User: The target is the TubC N-terminal docking domain-containing protein from Chloroflexota bacterium.

Target sequence: MSILDELRRRGITVTATEGGRLRLPATTPPATVASIRESRDALLDALQDEAEDAIVSWPRAYQRWLVRTIGFALSEGFSKRESFWMSYRDIQAALEADRARVIAEAAEDGTLRAALDSGFVTLEQVAAGGAA

Starting minibinder: MSVEEMAKELLSLVREYVEAIKAGDPKEKEIMRKILSLIKEFNAIAGPPERIPILNLLDRILIKNGIPPLN

A model of the two together, with the target as the first chain:
Amino acid sequence: MSILDELRRRGITVTATEGGRLRLPATTPPATVASIRESRDALLDALQDEAEDAIVSWPRAYQRWLVRTIGFALSEGFSKRESFWMSYRDIQAALEADRARVIAEAAEDGTLRAALDSGFVTLEQVAAGGAA
Amino acid sequence: MSVEEMAKELLSLVREYVEAIKAGDPKEKEIMRKILSLIKEFNAIAGPPERIPILNLLDRILIKNGIPPLN
């Protein structure tokens, strides 16, 4: 059980900013804020591990460009955490936008089954896109 | 020129732009025009996984150096 899982059980959702810093809910109790700060590196490591697990399921082109963009950021002097999080969030947003576009076009054309069969979008994503 | 090669050229030009601004070199205007021209070419062939993170990275480099973003 990770420290991240423990915080989530308490209803405290921490995220990483594109700058590689922790973001906490404004309602986080002060004592918990202090504890989170003490464990900052471990929490950021856990968040990155989760992101890397999610990346495994991305289309290959998106994974390839993530690696390239991280490399570009590193060569420009951004830290390891900055380079990872700015690249991850940008490419994740691009993938979400591309999937939303595919779902919208398929819904308009009546071809949602074909989009699902392609493996680019999931049934959960299609259901969520319909609510938007 | 490939999307990756265009991205590398854009990064190189942004470095030159930053250095020209820091040095007060009047060539900064010429470099900026080259960057904007290459961005148009890049946008014409780049897909979402290339376009968004590269253009955002260019702006982050400028901001890191105290220069207004281009986008």

Model: All structures and binding effects discussed here are predictions, and none has been measured.

User: The first step is R60Y. In helix 3, the binder's Arg60 forms salt bridges with target Glu18 and Asp90 and rests against Met86. What happens?

Model: This is predicted to be very harmful, leaving no reliable bound structure. Tyrosine probably fails to replace the positive charge between two acidic side chains.

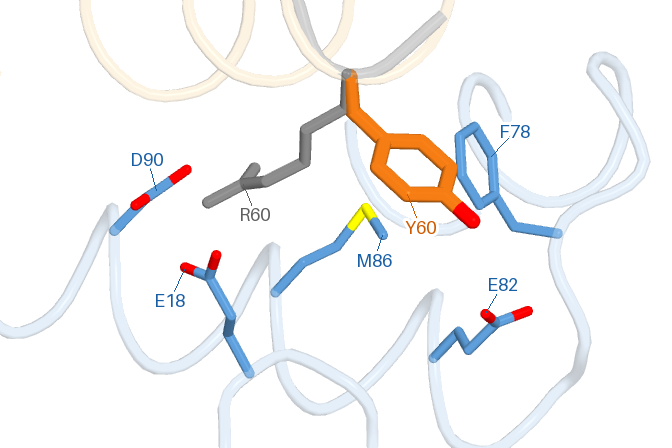
R60Y on the parent's pose near target Glu18, Met86 and Asp90, with the old side chain gray, the new orange and the target blue. The close-ups each come from a single predicted structure, whose polar contacts are dashed; the text follows the consensus of the predictions, so the two can differ.

User: What about I63V? The binder's Ile63, also in helix 3, makes no lasting target contact.

Model: The replacement is predicted to be neutral, so the parent stays. Valine also lies outside the interface, where one carbon fewer apparently matters little.

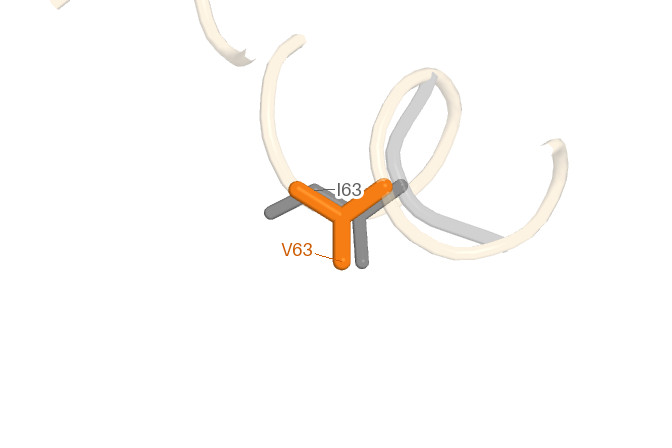
I63V, with no target residue close enough to draw.

User: In helix 1, the binder's Ala7 touches target Phe72. How does A7G fare?

Model: It is predicted to be strongly deleterious. Gly7 loses that contact, although binder Ile52 now reaches target Asp90. Removing the methyl group likely leaves a gap and loosens the helix.

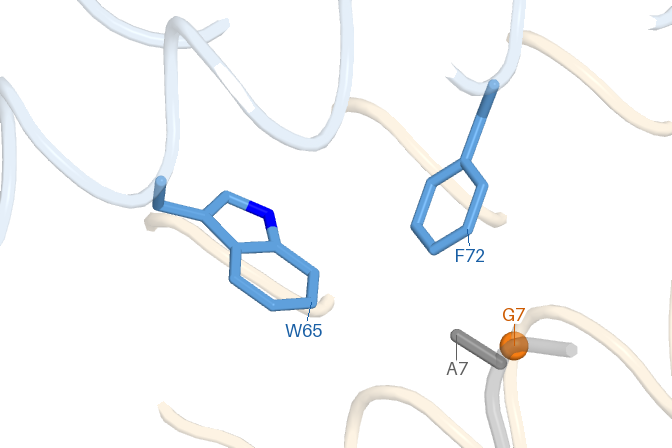
A7G beside target Trp65 and Phe72.

User: And R60I, at the arginine bridging target Glu18 and Asp90?

Model: Isoleucine is predicted to be very harmful, with no dependable pose. Like tyrosine, it offers nonpolar surface but no charge, suggesting that the salt bridges matter.

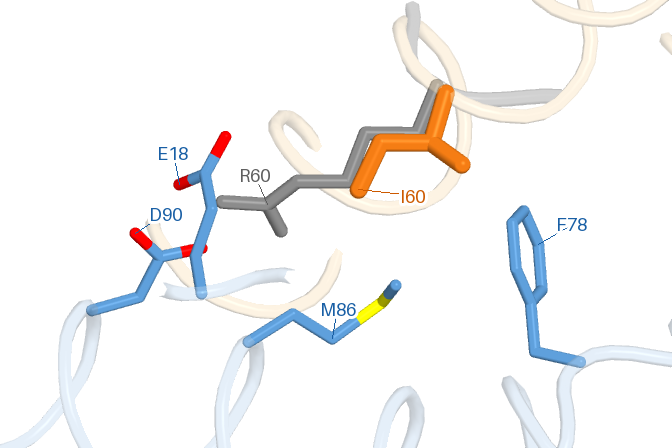
R60I on the parent's pose near target Glu18, Met86 and Asp90.

User: Next is P49F/N56Y/R60K/K64N, all in helix 3. Pro49 touches target Tyr62, Asn56 hydrogen-bonds to Asp90, Arg60 makes its salt bridges, and Lys64 meets Phe78 and the Gly77 backbone.

Model: The set is predicted to be strongly deleterious, and its placement is uncertain. Lysine keeps the charge but may not span both acids, though no single replacement can be blamed.

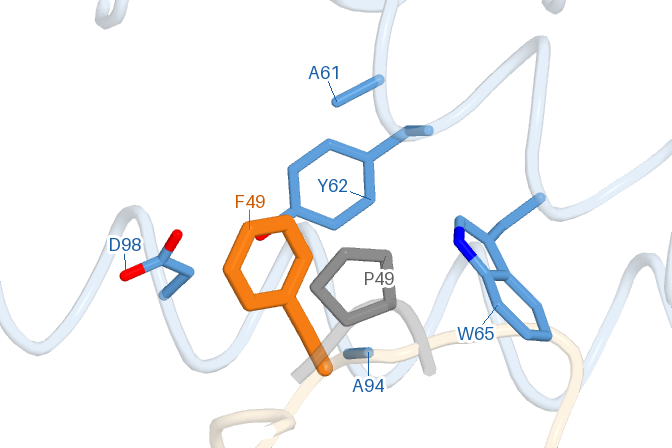
P49F on the parent's pose near target Tyr62 and Trp65.

User: What does P49A do, where the proline lies against target Tyr62?

Model: It is predicted to be beneficial and becomes the parent. Ala49 keeps Tyr62 and adds a backbone hydrogen bond to target Trp65, perhaps because removing the ring lets the backbone adjust. At target Asp90, binder Ile52 gains packing while Asn56 loses it.

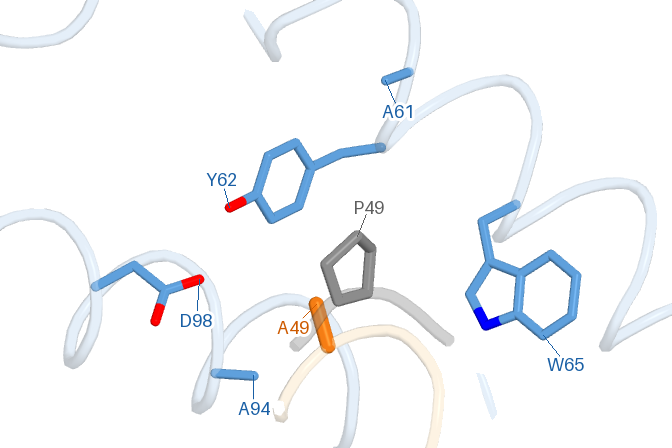
P49A beside target Tyr62 and Trp65.

User: Now E4G/A7P/L57P/R60K. Glu4 touches target Trp65 and pairs with Arg68, Ala7 meets Phe72, Leu57 nestles against Phe72, Ala73 and Phe78, and Arg60 bridges the acids.

Model: Together they are predicted to be very harmful, yielding no trustworthy complex. Prolines inside both contacting helices plausibly distort them, and the salt bridges are at risk too.

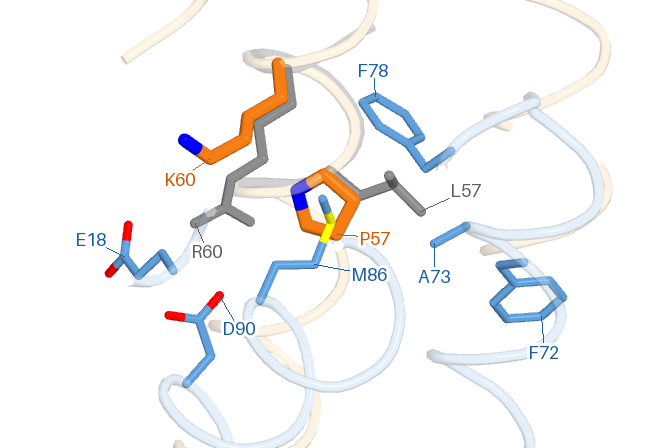
R60K and L57P on the parent's pose near target Glu18, Phe72, Phe78 and Asp90.

User: How about E4I/P48M/A49V/I61Q? Glu4 pairs with target Arg68, Pro48 grazes Ala94 and Asp98, Ala49 meets Tyr62 and Trp65, and Ile61 touches Glu76 and Phe78.

Model: This step is predicted to be harmful. Met48 and Val49 add packing, and Gln61 hydrogen-bonds to target Glu76. However, the Arg68 salt bridge, position 61's contact with Phe78 and binder Glu50's backbone bond to Trp65 disappear. Those losses may outweigh the gains.

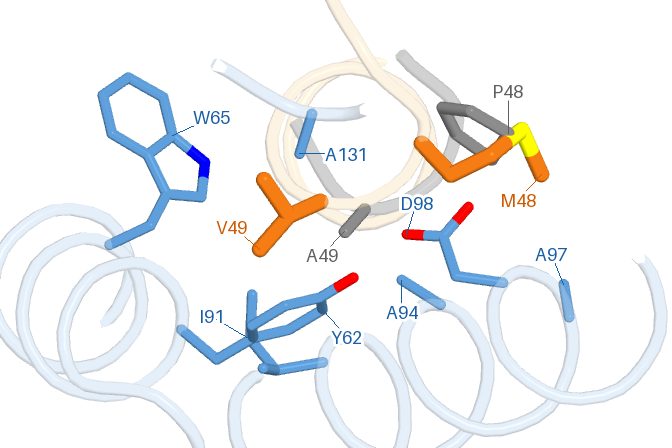
A49V and P48M near target Tyr62, Trp65, Ile91, Ala94 and Asp98.

User: Consider E4I/K8R/R15M/R60V. Lys8 lies on target Phe72, while Glu4 pairs with Arg68, Arg15 with Glu76, and Arg60 with Glu18 and Asp90.

Model: The combination is predicted to be strongly deleterious, with no credible pose. Three salt-bridging residues become nonpolar, and the earlier single replacements suggest that losing Arg60 could be enough.

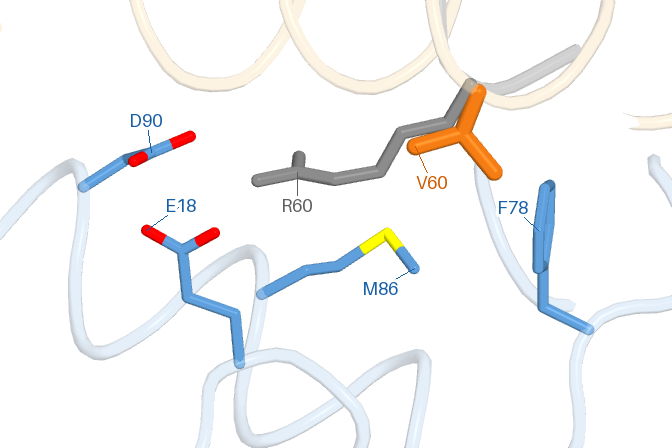
R60V on the parent's pose near target Glu18, Met86 and Asp90.

User: What of K8E/R33E/G47E/A49F? Lys8 touches target Phe72, and Ala49 meets Tyr62 and Trp65. Arg33 in helix 2 and Gly47 in a loop make no lasting contact.

Model: These are predicted to be helpful, and all carry forward into the new parent. Glu8 keeps Phe72 and gains a salt bridge with target Arg68. Phe49 retains the backbone bond and spreads over target Ala61, Tyr62 and Trp65, while Glu33 and Glu47 stay clear. Charge pairing and aromatic packing may both contribute, but neither is isolated.

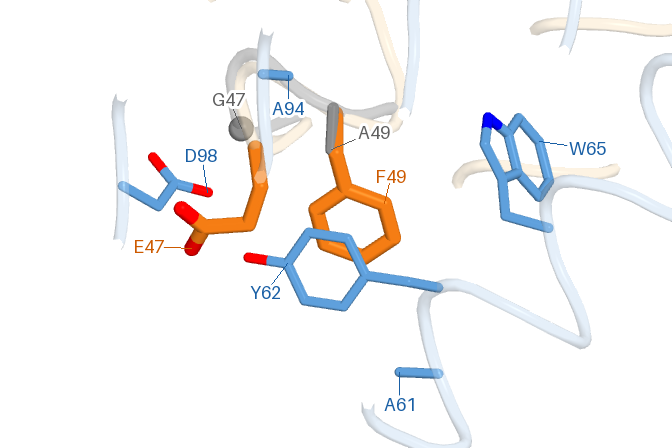
A49F and G47E near target Ala61, Tyr62 and Trp65.

User: Then comes L11R/E50R/I52V/N56S. Leu11 touches target Phe72, Glu50 lies on Trp65 and bonds to it through the backbone, and Ile52 and Asn56 contact Asp90.

Model: The group is predicted to be deleterious. Arg11 adds bonds to target Ser75 and Glu76, and the other three largely keep their contacts. Yet binder Arg60 loses its salt bridge with Asp90, a plausible cause.

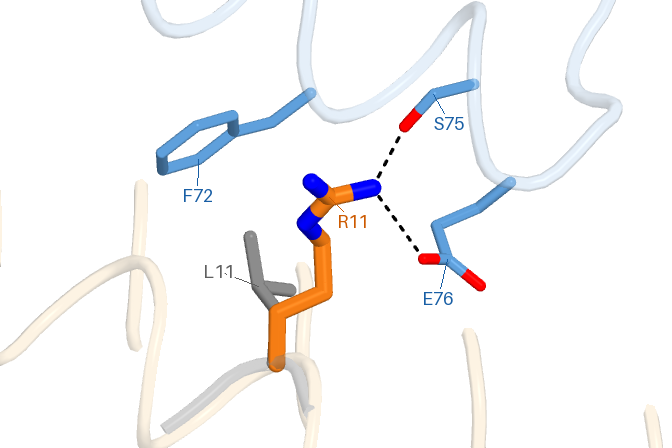
L11R beside target Phe72, Ser75 and Glu76.

User: What about E4D, where the glutamate touches target Trp65 and pairs with Arg68?

Model: Shortening it is predicted to be harmless, and the parent stands. Asp4 keeps the salt bridge but misses Trp65, so that contact seems dispensable.

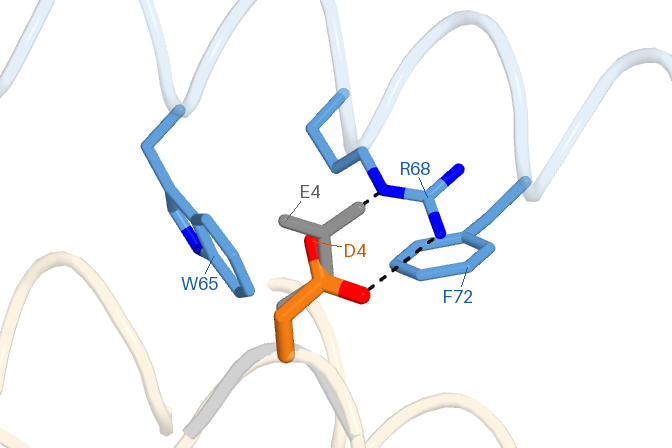
E4D near target Trp65, Arg68 and Phe72.

User: And L11F/F49V/I54T/L57R? Leu11, Ile54 and Leu57 all contact target Phe72, while Phe49 covers Ala61, Tyr62 and Trp65.

Model: They are predicted to be very harmful, and no convincing complex emerges. Threonine and arginine bring polar groups onto a hydrophobic patch, a likely but unseparated cause.

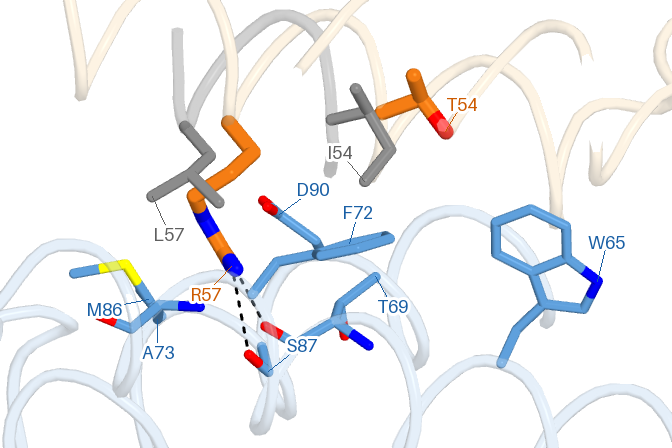
L57R and I54T on the parent's pose near target Trp65, Phe72 and Ala73.

User: How does E50R fare alone, given Glu50's packing and backbone bond with target Trp65?

Model: The charge reversal is predicted to be neutral and is not kept. Arg50 preserves both interactions, presumably because neither needs an acid, although binder Val3 loses touch with Trp65.

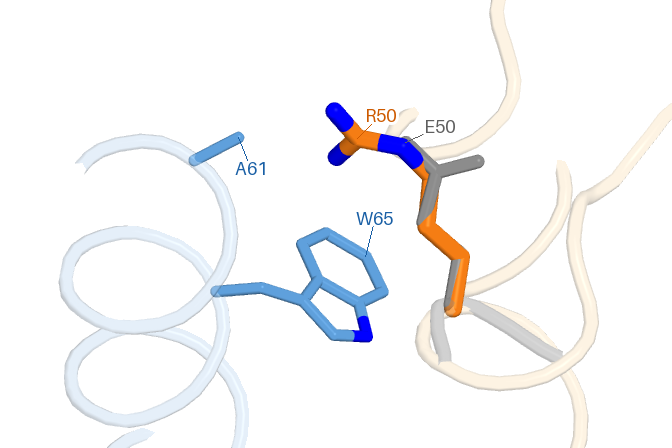
E50R beside target Ala61 and Trp65.

User: Next, E4R/F49K/R60L/I61V. Glu4 pairs with target Arg68, Phe49 lies on Tyr62 and Trp65, Arg60 bridges the acids, and Ile61 touches Glu76 and Phe78.

Model: This set is predicted to be strongly deleterious, leaving the binding mode uncertain. Losing Arg60 may suffice, and Arg4 could also repel target Arg68.

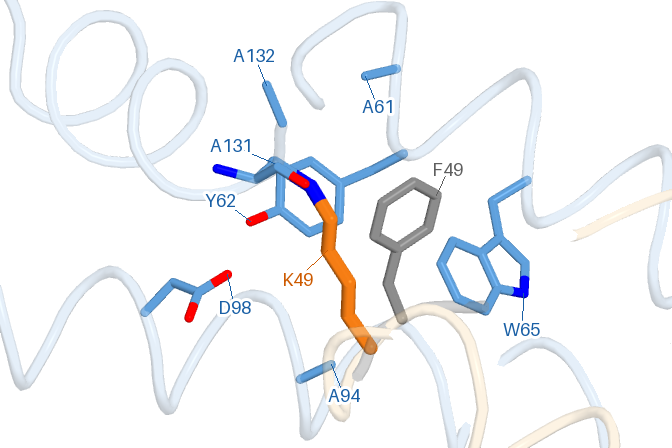
F49K near target Ala61, Tyr62 and Trp65.

User: What does E4L do to Glu4's packing on target Trp65 and salt bridge with Arg68?

Model: It is predicted to be harmless but brings no gain, so the parent stays. Leu4 gives up the salt bridge and lies against target Trp65, Arg68 and Phe72, while binder Ala7 switches from Phe72 to Trp65. The extra packing may compensate, especially with binder Glu8 available to Arg68.

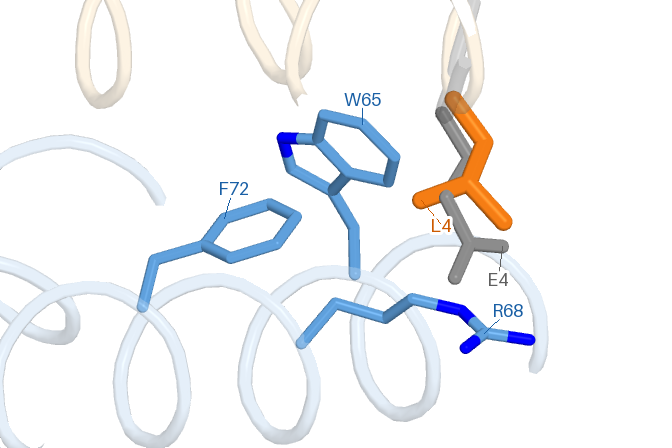
E4L near target Trp65, Arg68 and Phe72.

User: Which design is best overall, and what does this target want?

Model: The best carries K8E/R33E/G47E/P49F and is predicted to be far better than the start, with a confidently modelled interface.

Final sequence: MSVEEMAEELLSLVREYVEAIKAGDPKEKEIMEKILSLIKEFNAIAEPFERIPILNLLDRILIKNGIPPLN

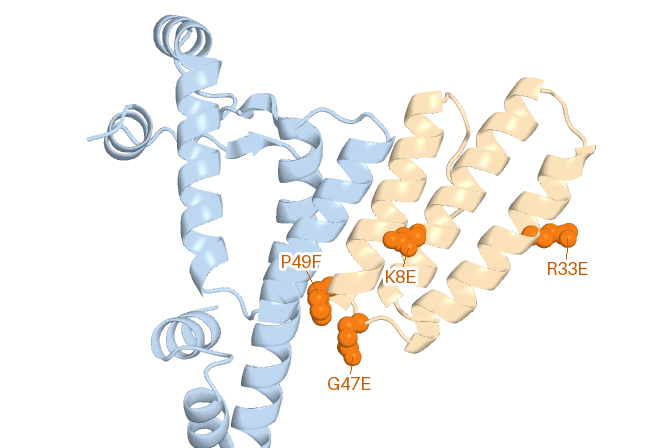
The final complex, with the target pale blue, the binder pale orange and the changed side chains as orange spheres.

The predictions favor nonpolar binder residues across the target's Trp65, Phe72 and Phe78: Ala7, Leu11, Ile54, Leu57 and Ile61, of which only Ala7 is tested alone. They also favor Arg60 between target Glu18 and Asp90, since every variant lacking it fares much worse. Binder Arg15, Asn56 and Lys64 supply further polar contacts.

At binder position 49, alanine is favored over proline, and phenylalanine against target Tyr62 and Trp65 is favored as part of a set that includes Glu8 facing Arg68. Position 4 accepts an acid or leucine, position 50 either charge, and position 63 valine. The predictions argue against replacing Arg60 or putting glycine at position 7 and, less directly, against prolines within the contacting helices or polar side chains at positions 54 and 57.